The target was the addiction module antidote protein from Sphingomonadaceae.

Target sequence: MAEPISAFAQSLAATPKISALPPAQMRIVVAMRIAVLAWRKRQDPKPYLVRQLGDEIAARHFVHIIELMSDCWPEAMAVHRPCCQQTSYDEMLMLDLTTAAIQREPDHFHGLLGEMIGRSDRQKLHLGFTKFTSRFKR

Starting nanobody, numbered sequentially along the chain: EVQLVESGGGLVQPGRSLTLSCAASGSDISYYAMGWYRQAPGKQRELVAAIGGSETGYADSVKGRFTISRDNAKNSIYLQMNSLRPEDTALYYCARFTWTNLNSLYWGQGTQVTVSS

The predicted pose of the binder on its target:
Amino acid sequence: MAEPISAFAQSLAATPKISALPPAQMRIVVAMRIAVLAWRKRQDPKPYLVRQLGDEIAARHFVHIIELMSDCWPEAMAVHRPCCQQTSYDEMLMLDLTTAAIQREPDHFHGLLGEMIGRSDRQKLHLGFTKFTSRFKR
Amino acid sequence: EVQLVESGGGLVQPGRSLTLSCAASGSDISYYAMGWYRQAPGKQRELVAAIGGSETGYADSVKGRFTISRDNAKNSIYLQMNSLRPEDTALYYCARFTWTNLNSLYWGQGTQVTVSS
Repeated sequence: MAEPISAFAQSLAATPKISALPPAQMRIVVAMRIAVLAWRKRQDPKPYLVRQLGDEIAARHFVHIIELMSDCWPEAMAVHRPCCQQTSYDEMLMLDLTTAAIQREPDHFHGLLGEMIGRSDRQKLHLGFTKFTSRFKR
Repeated sequence: EVQLVESGGGLVQPGRSLTLSCAASGSDISYYAMGWYRQAPGKQRELVAAIGGSETGYADSVKGRFTISRDNAKNSIYLQMNSLRPEDTALYYCARFTWTNLNSLYWGQGTQVTVSS
């Protein structure tokens, strides 16, 4: 009788339009896009990140998180252009990691990265997100 | 601490309607996808409806009969259940999901729905 609906629900959760997000989460997605795209163009993203994140220290911690993810992610992170209405899985995962850090739920944080990212890298990421979220004003 | 409290269950005759409510506290649900599970005796818990930002999804068995909605200002979600059938009899749980993982770590104690003549 009952079939798990996780496939359609996972699709639903993975790709909301950016306009459906609370303003704080929209800012984080835009910050991620800026940081990744600036990297590709050899540009400094920090001035734009300060605008999106509201704090120079938060921006530095955010850049550090992006560097850590780039080093340990099994594939290149997928981001959209800043003006794009669609979100990507990696963008939504960034939001979930941020929320888990804000809620001080380290087991949940590790669970989101689970079998894809080794424990040492997960611990570094958790520390980085904790430092970022301590400065990020929602 | 995150708490999800379901209400609105009861005993109803087949073909009737109920509205379930779930009030959240300790967490702002606007940062999450939300949903409703149900579990009948001796069965696995199954996800019947989910809502993201504005997008909704339903199990085939309830599609067209059930409607999920959210009111972020009240930090609540709802399940409108129409044309109820005896097979809808179950304990209904509100669940908080992350955007990327719909195997919920948080759910309430549930509200019983019994559809019987």

All structures and binding effects described here were computed, and none was measured.

The first step combined G52Y in the binder's CDR2 with T98P and L102F in CDR3. G52 had grazed target L12, T98 had rested against target D96 and L112, and L102 had touched target A9. The result was a predicted loss, and the starting design remained the running best. Y52 hydrogen-bonded to target Q25, P98 added target H108 and F102 reached target I5, so the contacts did not explain the setback.

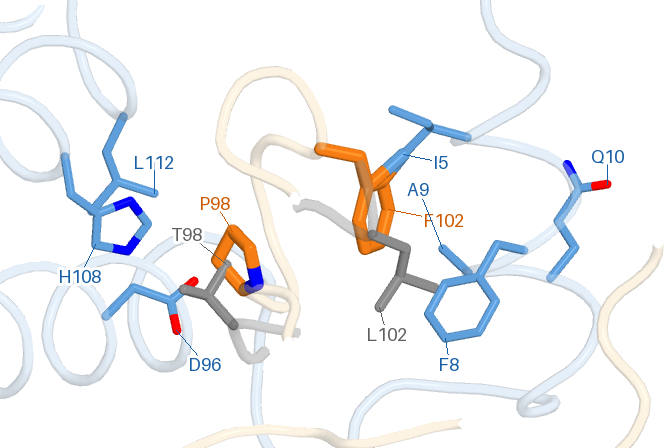
T98P and L102F, with old side chains in gray, new ones in orange, and target residues including I5, A9, D96 and H108 in blue. Dashes in these pictures mark polar contacts in a single prediction; the text goes by what most predictions agree on, which may be fewer bonds.

The next step made T98Y alone, replacing the threonine beside target D96 and L112. The calculation strongly favored it, and it became the running best. The tyrosine kept both contacts, extended to target T99, A100 and H108, and hydrogen-bonded to target E105. Its ring probably covered a helical surface that threonine was too short to reach, while placing a hydroxyl beside the acid.

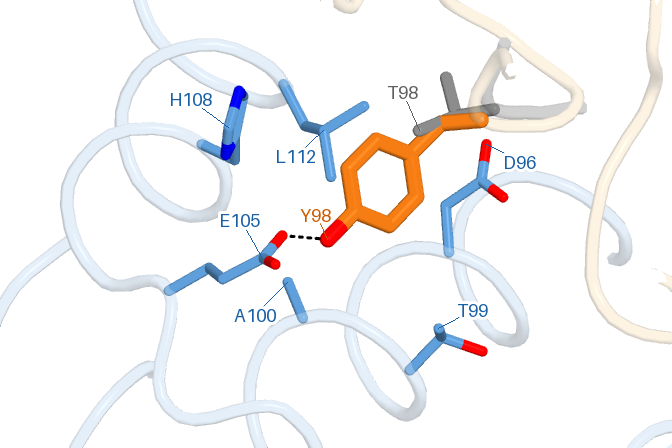
T98Y among target D96, T99, A100, E105, H108 and L112.

E55R reversed the charge of a CDR2 residue that had brushed target T15, P16 and K17. It was predicted to impair binding and was dropped. The arginine only skimmed target L12, although binder Y31 gained a contact with target A24. A positive charge may have been less welcome than a negative one near target K17.

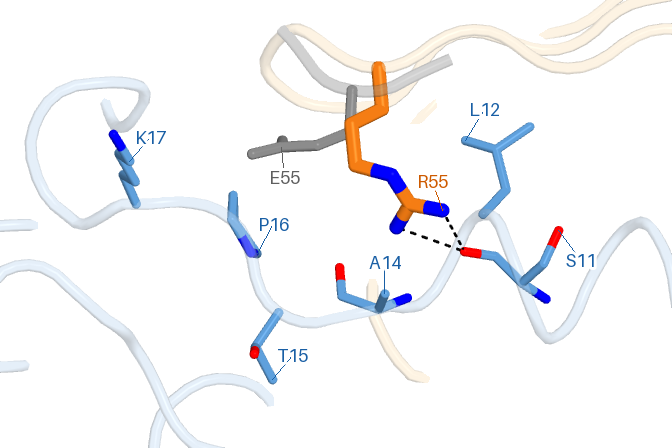
E55R near target L12, T15, P16 and K17.

D28I and Y31D in CDR1 came with W99Y in CDR3. D28 had made no lasting contact, and Y31 had touched target P22, Q25 and R138. W99 had lain against target L21, M92 and D96, hydrogen-bonding to Q25 and, through its backbone, to D96. The variant came out far behind in the prediction and could not be placed reliably on the target. Exchanging the Y31 ring for a small acid was one possible cause, but no mutation was isolated.

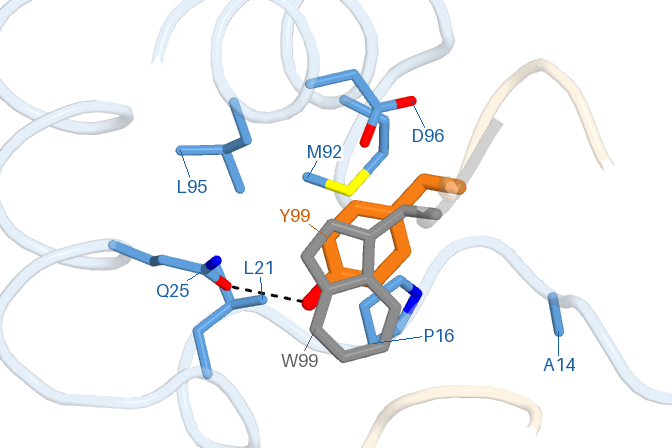
W99Y with target L21, Q25, M92 and D96.

Another step joined W99Y to G52A and F97W. Neither G52 nor F97 had a consistent partner, while W99 still contacted target L21, Q25, M92 and D96. This set was expected to enhance affinity, and all three mutations entered the running best. A52 met target P16, and W97 met target A7. Y99 kept the hydrogen bonds to target Q25 and D96 and lay against M92 and L95. Binder Y31 and S54 gained backbone hydrogen bonds to target Q25 and A20, respectively, while binder Y106 lost its bond to target E105. The credit could not be divided, but tyrosine was evidently acceptable at position 99 here, casting suspicion on the previous step's CDR1 mutations.

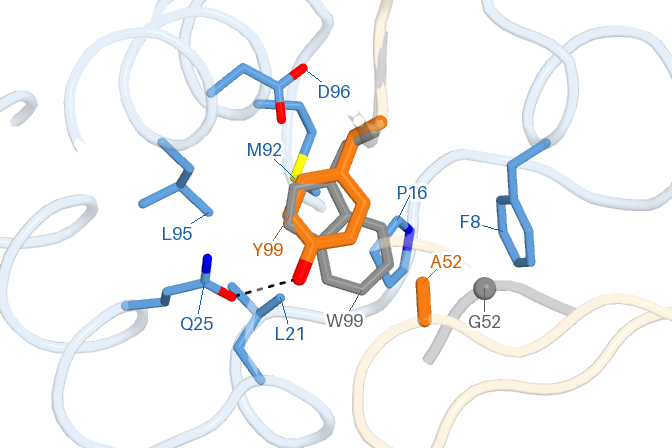
W99Y and G52A with target P16, Q25, M92, L95 and D96.

Y98D put an acid in place of the ring that spanned target D96, T99, A100, H108 and L112 and bonded to E105. A large predicted loss followed. The aspartate held no stable contact, and the binder sat differently on the target. Lost ring surface and repulsion from target D96 and E105 were both plausible causes.

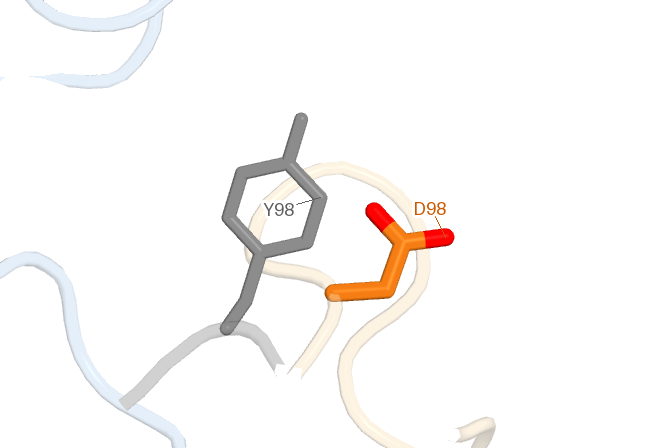
Y98D, with the old binder laid onto the new pose and no target residue near enough to draw.

Y31L, G57I and Y99W were tried together. Y31 had contacted target P22, Q25 and R138, G57 in CDR2 had grazed target L12, and Y99 had sat among target Q25, M92, L95 and D96. The calculation strongly disfavored the combination. L31 moved toward target T99 and Q103, I57 met target L12, and binder D28 formed a salt bridge with target R138. Neither L31 nor W99 hydrogen-bonded to target Q25, which may have outweighed the additions.

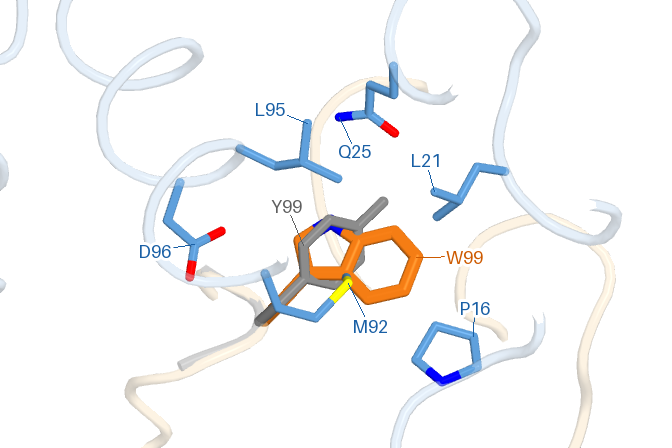
Y99W beside target P16, L21, Q25, M92 and D96.

A59L enlarged a CDR2 residue with no regular partner on the target. Predicted binding was essentially unchanged, and the mutation was not kept. The leucine only brushed target F8, suggesting that this position was too peripheral to matter much.

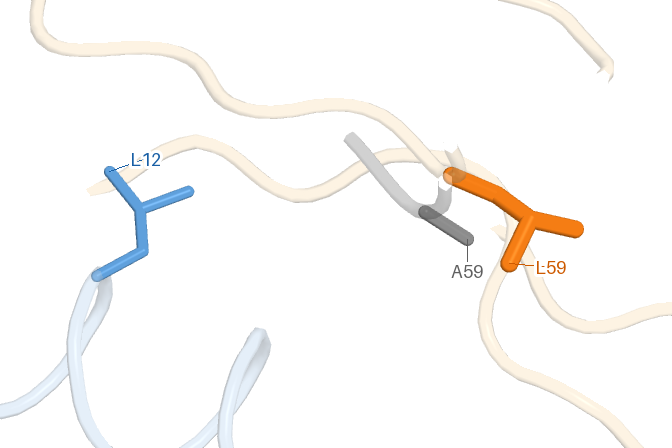
A59L with target L12.

E55M, W97K and Y98H altered the residues touching target P16, target A7 and the target surface around D96 and H108, respectively. Together they were expected to reduce affinity sharply. No dependable bound arrangement emerged, so new contacts could not be assigned. Replacing two large neighboring aromatics in CDR3 may have removed too much packing surface.

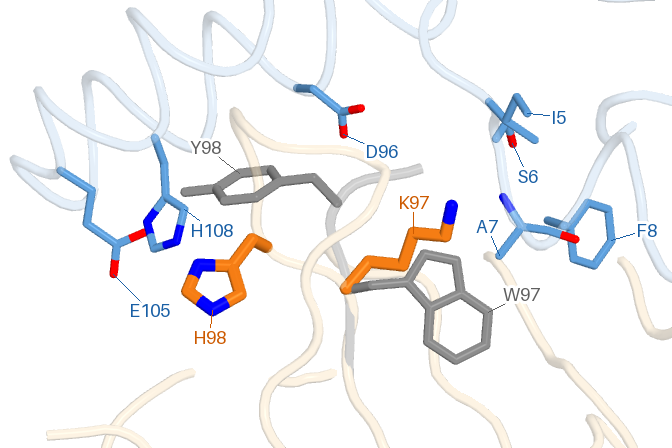
Y98H and W97K, laid onto the earlier design's pose, near target A7, D96, E105 and H108.

Y31T was then combined with N101S and L102P in CDR3. Y31 had lain against target P22, Q25 and R138, N101 against target L112, and L102 against target A7. The variant came out about level in the prediction, leaving the running best in place. T31 preserved the backbone bond to target Q25 and added a hydrogen bond to target T99, whereas S101 and P102 made only glancing contacts. Binder R96 gained a salt bridge with target E105, so new polar interactions may have offset the lost packing.

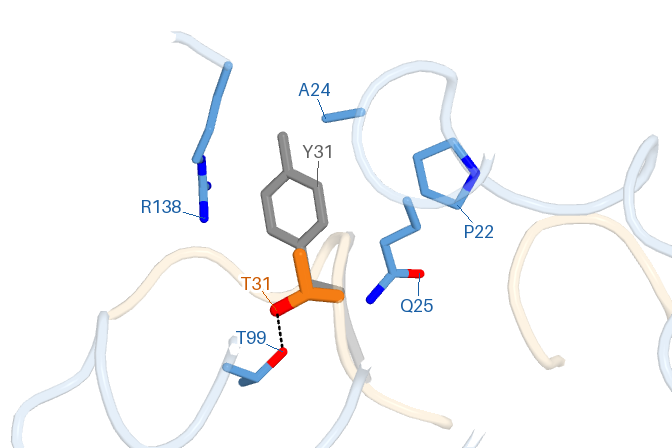
Y31T among target P22, Q25, T99 and R138.

T100Y replaced a CDR3 threonine that nestled against target Y89, M92 and L93 and bonded to target D96 through both side chain and backbone. It was predicted to impair binding severely. The tyrosine retained the Y89 contact and the backbone bond but lost the rest. The site probably needed a compact residue with its hydroxyl close to the main chain.

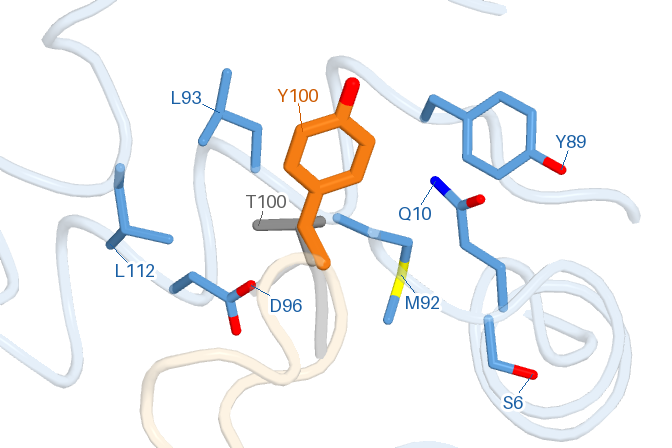
T100Y with target Y89, M92, L93 and D96.

S54F and Y58R in CDR2 accompanied Y98G. S54 had shared a backbone hydrogen bond with target A20, Y58 had lacked a steady partner, and Y98 had bridged target D96, H108 and their neighbors. The predicted loss was large. F54 kept its backbone bond and R58 skimmed target F8, but G98 scarcely reached target D96. The binder shifted, and its Y31 left target P22. Removal of the Y98 ring was the likeliest cause, though it was not tested alone here.

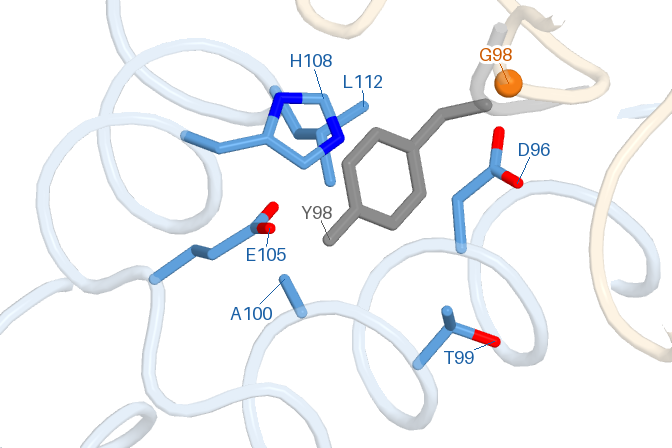
Y98G with target D96, T99, E105, H108 and L112.

The following step made G53W, G57V and T100M. In CDR2, G53 had lightly touched target A20 and P22, and G57 target L12, while T100 had been doubly bonded to target D96. This design fell far behind in the prediction. W53 spread over target P16, A20, L21 and M92, and V57 met target F8 and L12. However, M100 lost the side-chain bond to D96, and binder Y31 and S54 lost their backbone bonds. Added nonpolar contact apparently could not replace those hydrogen bonds.

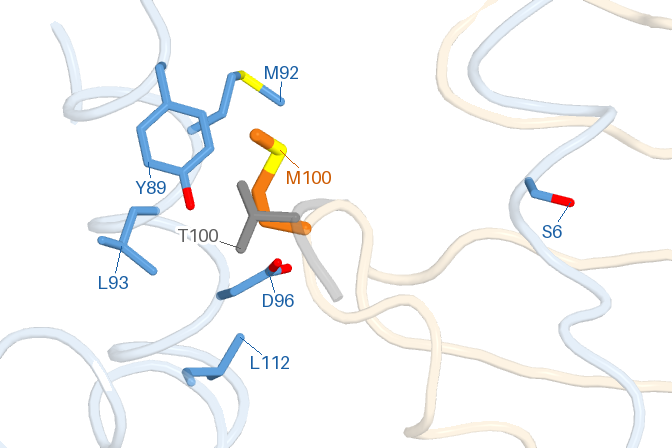
T100M beside target Y89, M92, L93 and D96.

E55V placed a small nonpolar side chain where glutamate had rested on target P16. The calculation disfavored it. Valine contacted target L12 instead, and binder D28 and Y32 gained hydrogen bonds to target Q103 and E105, respectively. Losing the P16 contact, or the negative charge near target K17, may have cost more than those bonds returned.

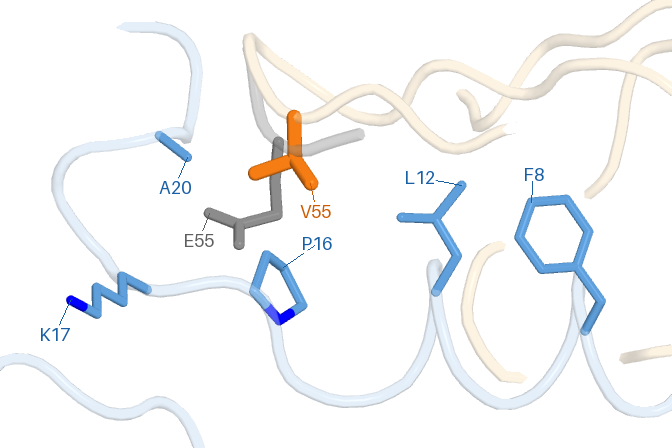
E55V near target L12, P16 and K17.

E55R was then made in the current running best, where the glutamate leaned on target P16. It was expected to reduce affinity greatly. The arginine lay against target L12 and bonded to its backbone, the binder shifted, and binder Y99 lost its packing against target Q25 and L95. Charge reversal near target K17 again offered an explanation, this time with effects reaching CDR3.

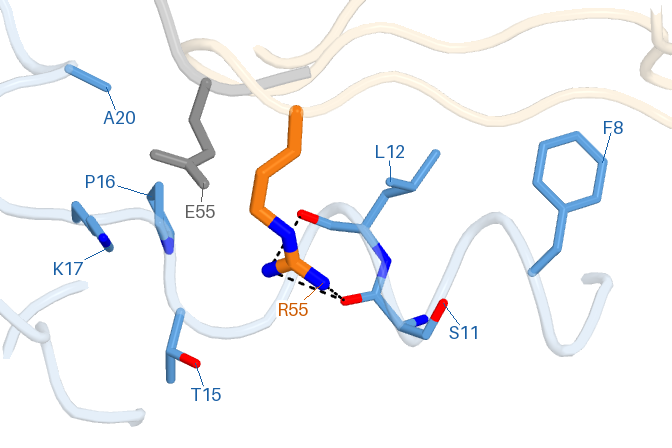
E55R with target L12, T15, P16, K17 and A20.

Y31T, S54G and Y98K changed residues that had hydrogen-bonded to target Q25, A20 and E105, respectively. The outcome was a large predicted loss, with no trustworthy placement of the binder. Since Y31T had been tolerated in another combination, suspicion fell mainly on the loss of Y98, although S54G could have contributed.

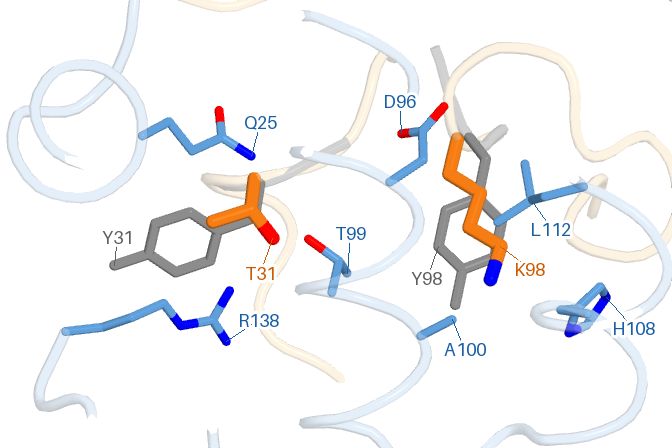
Y98K and Y31T, laid onto the earlier design's pose, near target Q25, D96, T99, H108 and R138.

Y98R alone put a positive side chain in place of the tyrosine that contacted target D96, E105 and the nearby helical surface. It was heavily disfavored by the calculation, and the model settled on no convincing complex. Complementary charge was apparently no substitute for the shape and hydroxyl of tyrosine.

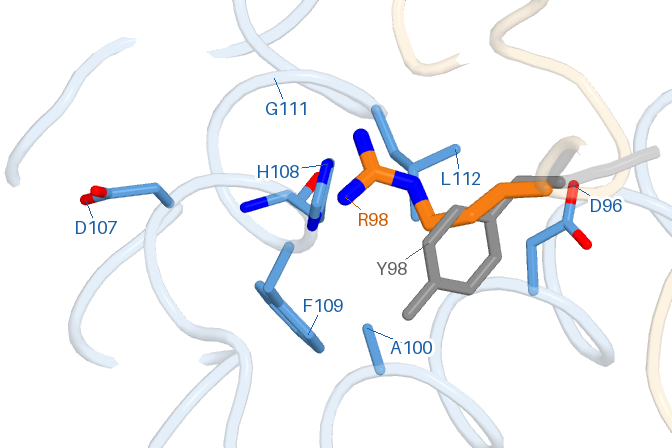
Y98R, laid onto the earlier design's pose, with target D96, A100, H108 and L112.

I51L, E55W and L102Y were made together. I51 in CDR2 had no persistent target contact, E55 had touched target P16, and L102 had touched target A7. The set came out behind in the prediction. L51 remained uninvolved, W55 covered target L12 and P16, and Y102 moved to target I5 and A9. These contacts did not readily explain the loss, although it fitted a preference for an acid at position 55.

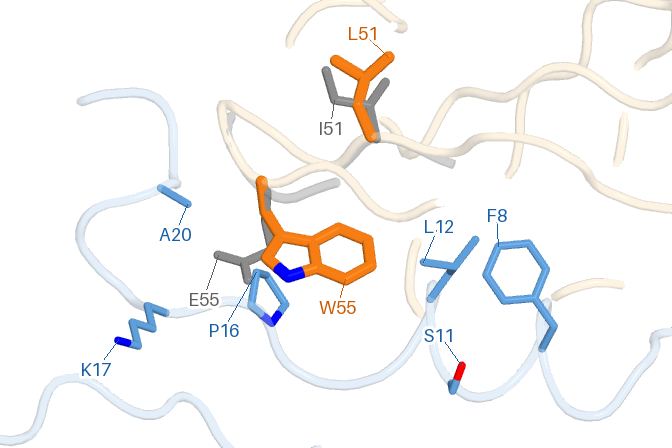
E55W and I51L with target F8, L12, P16 and K17.

The best design overall carried G52A, F97W, T98Y and W99Y, which together gave a large predicted gain over the start and a confidently modelled interface.

Final sequence: EVQLVESGGGLVQPGRSLTLSCAASGSDISYYAMGWYRQAPGKQRELVAAIAGSETGYADSVKGRFTISRDNAKNSIYLQMNSLRPEDTALYYCARWYYTNLNSLYWGQGTQVTVSS

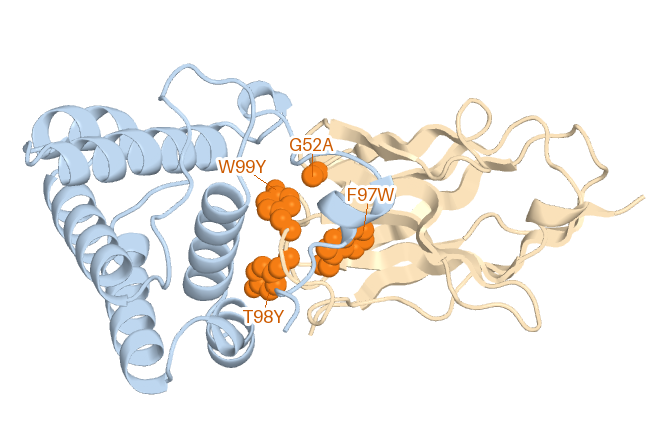
The whole final complex, with the target in pale blue, the binder in pale orange and the side chains that differ from the start as orange spheres.

Against this target, the predictions favored an interface carried by binder positions 98 to 100, gathered around target D96. Position 98 was best served by tyrosine, with its ring against the target helices and a hydrogen bond to target E105. Position 99 suited an aromatic residue able to bond to target Q25, and position 100 suited a compact threonine bonding to target D96. In support, the calculation favored glutamate at binder position 55 near target P16 and K17, and alanine at 52 with tryptophan at 97, though these last two were tested only as a set with Y99. Binder position 31 allowed tyrosine or, in one combination, threonine, both keeping the backbone bond to target Q25, while positions 59, 101 and 102 showed some tolerance.

The predictions argued against replacing binder Y98, enlarging T100, or removing or reversing the charge of E55. They also gave little reward for bulky nonpolar additions to CDR2, where designs often gained contacts and still lost predicted affinity.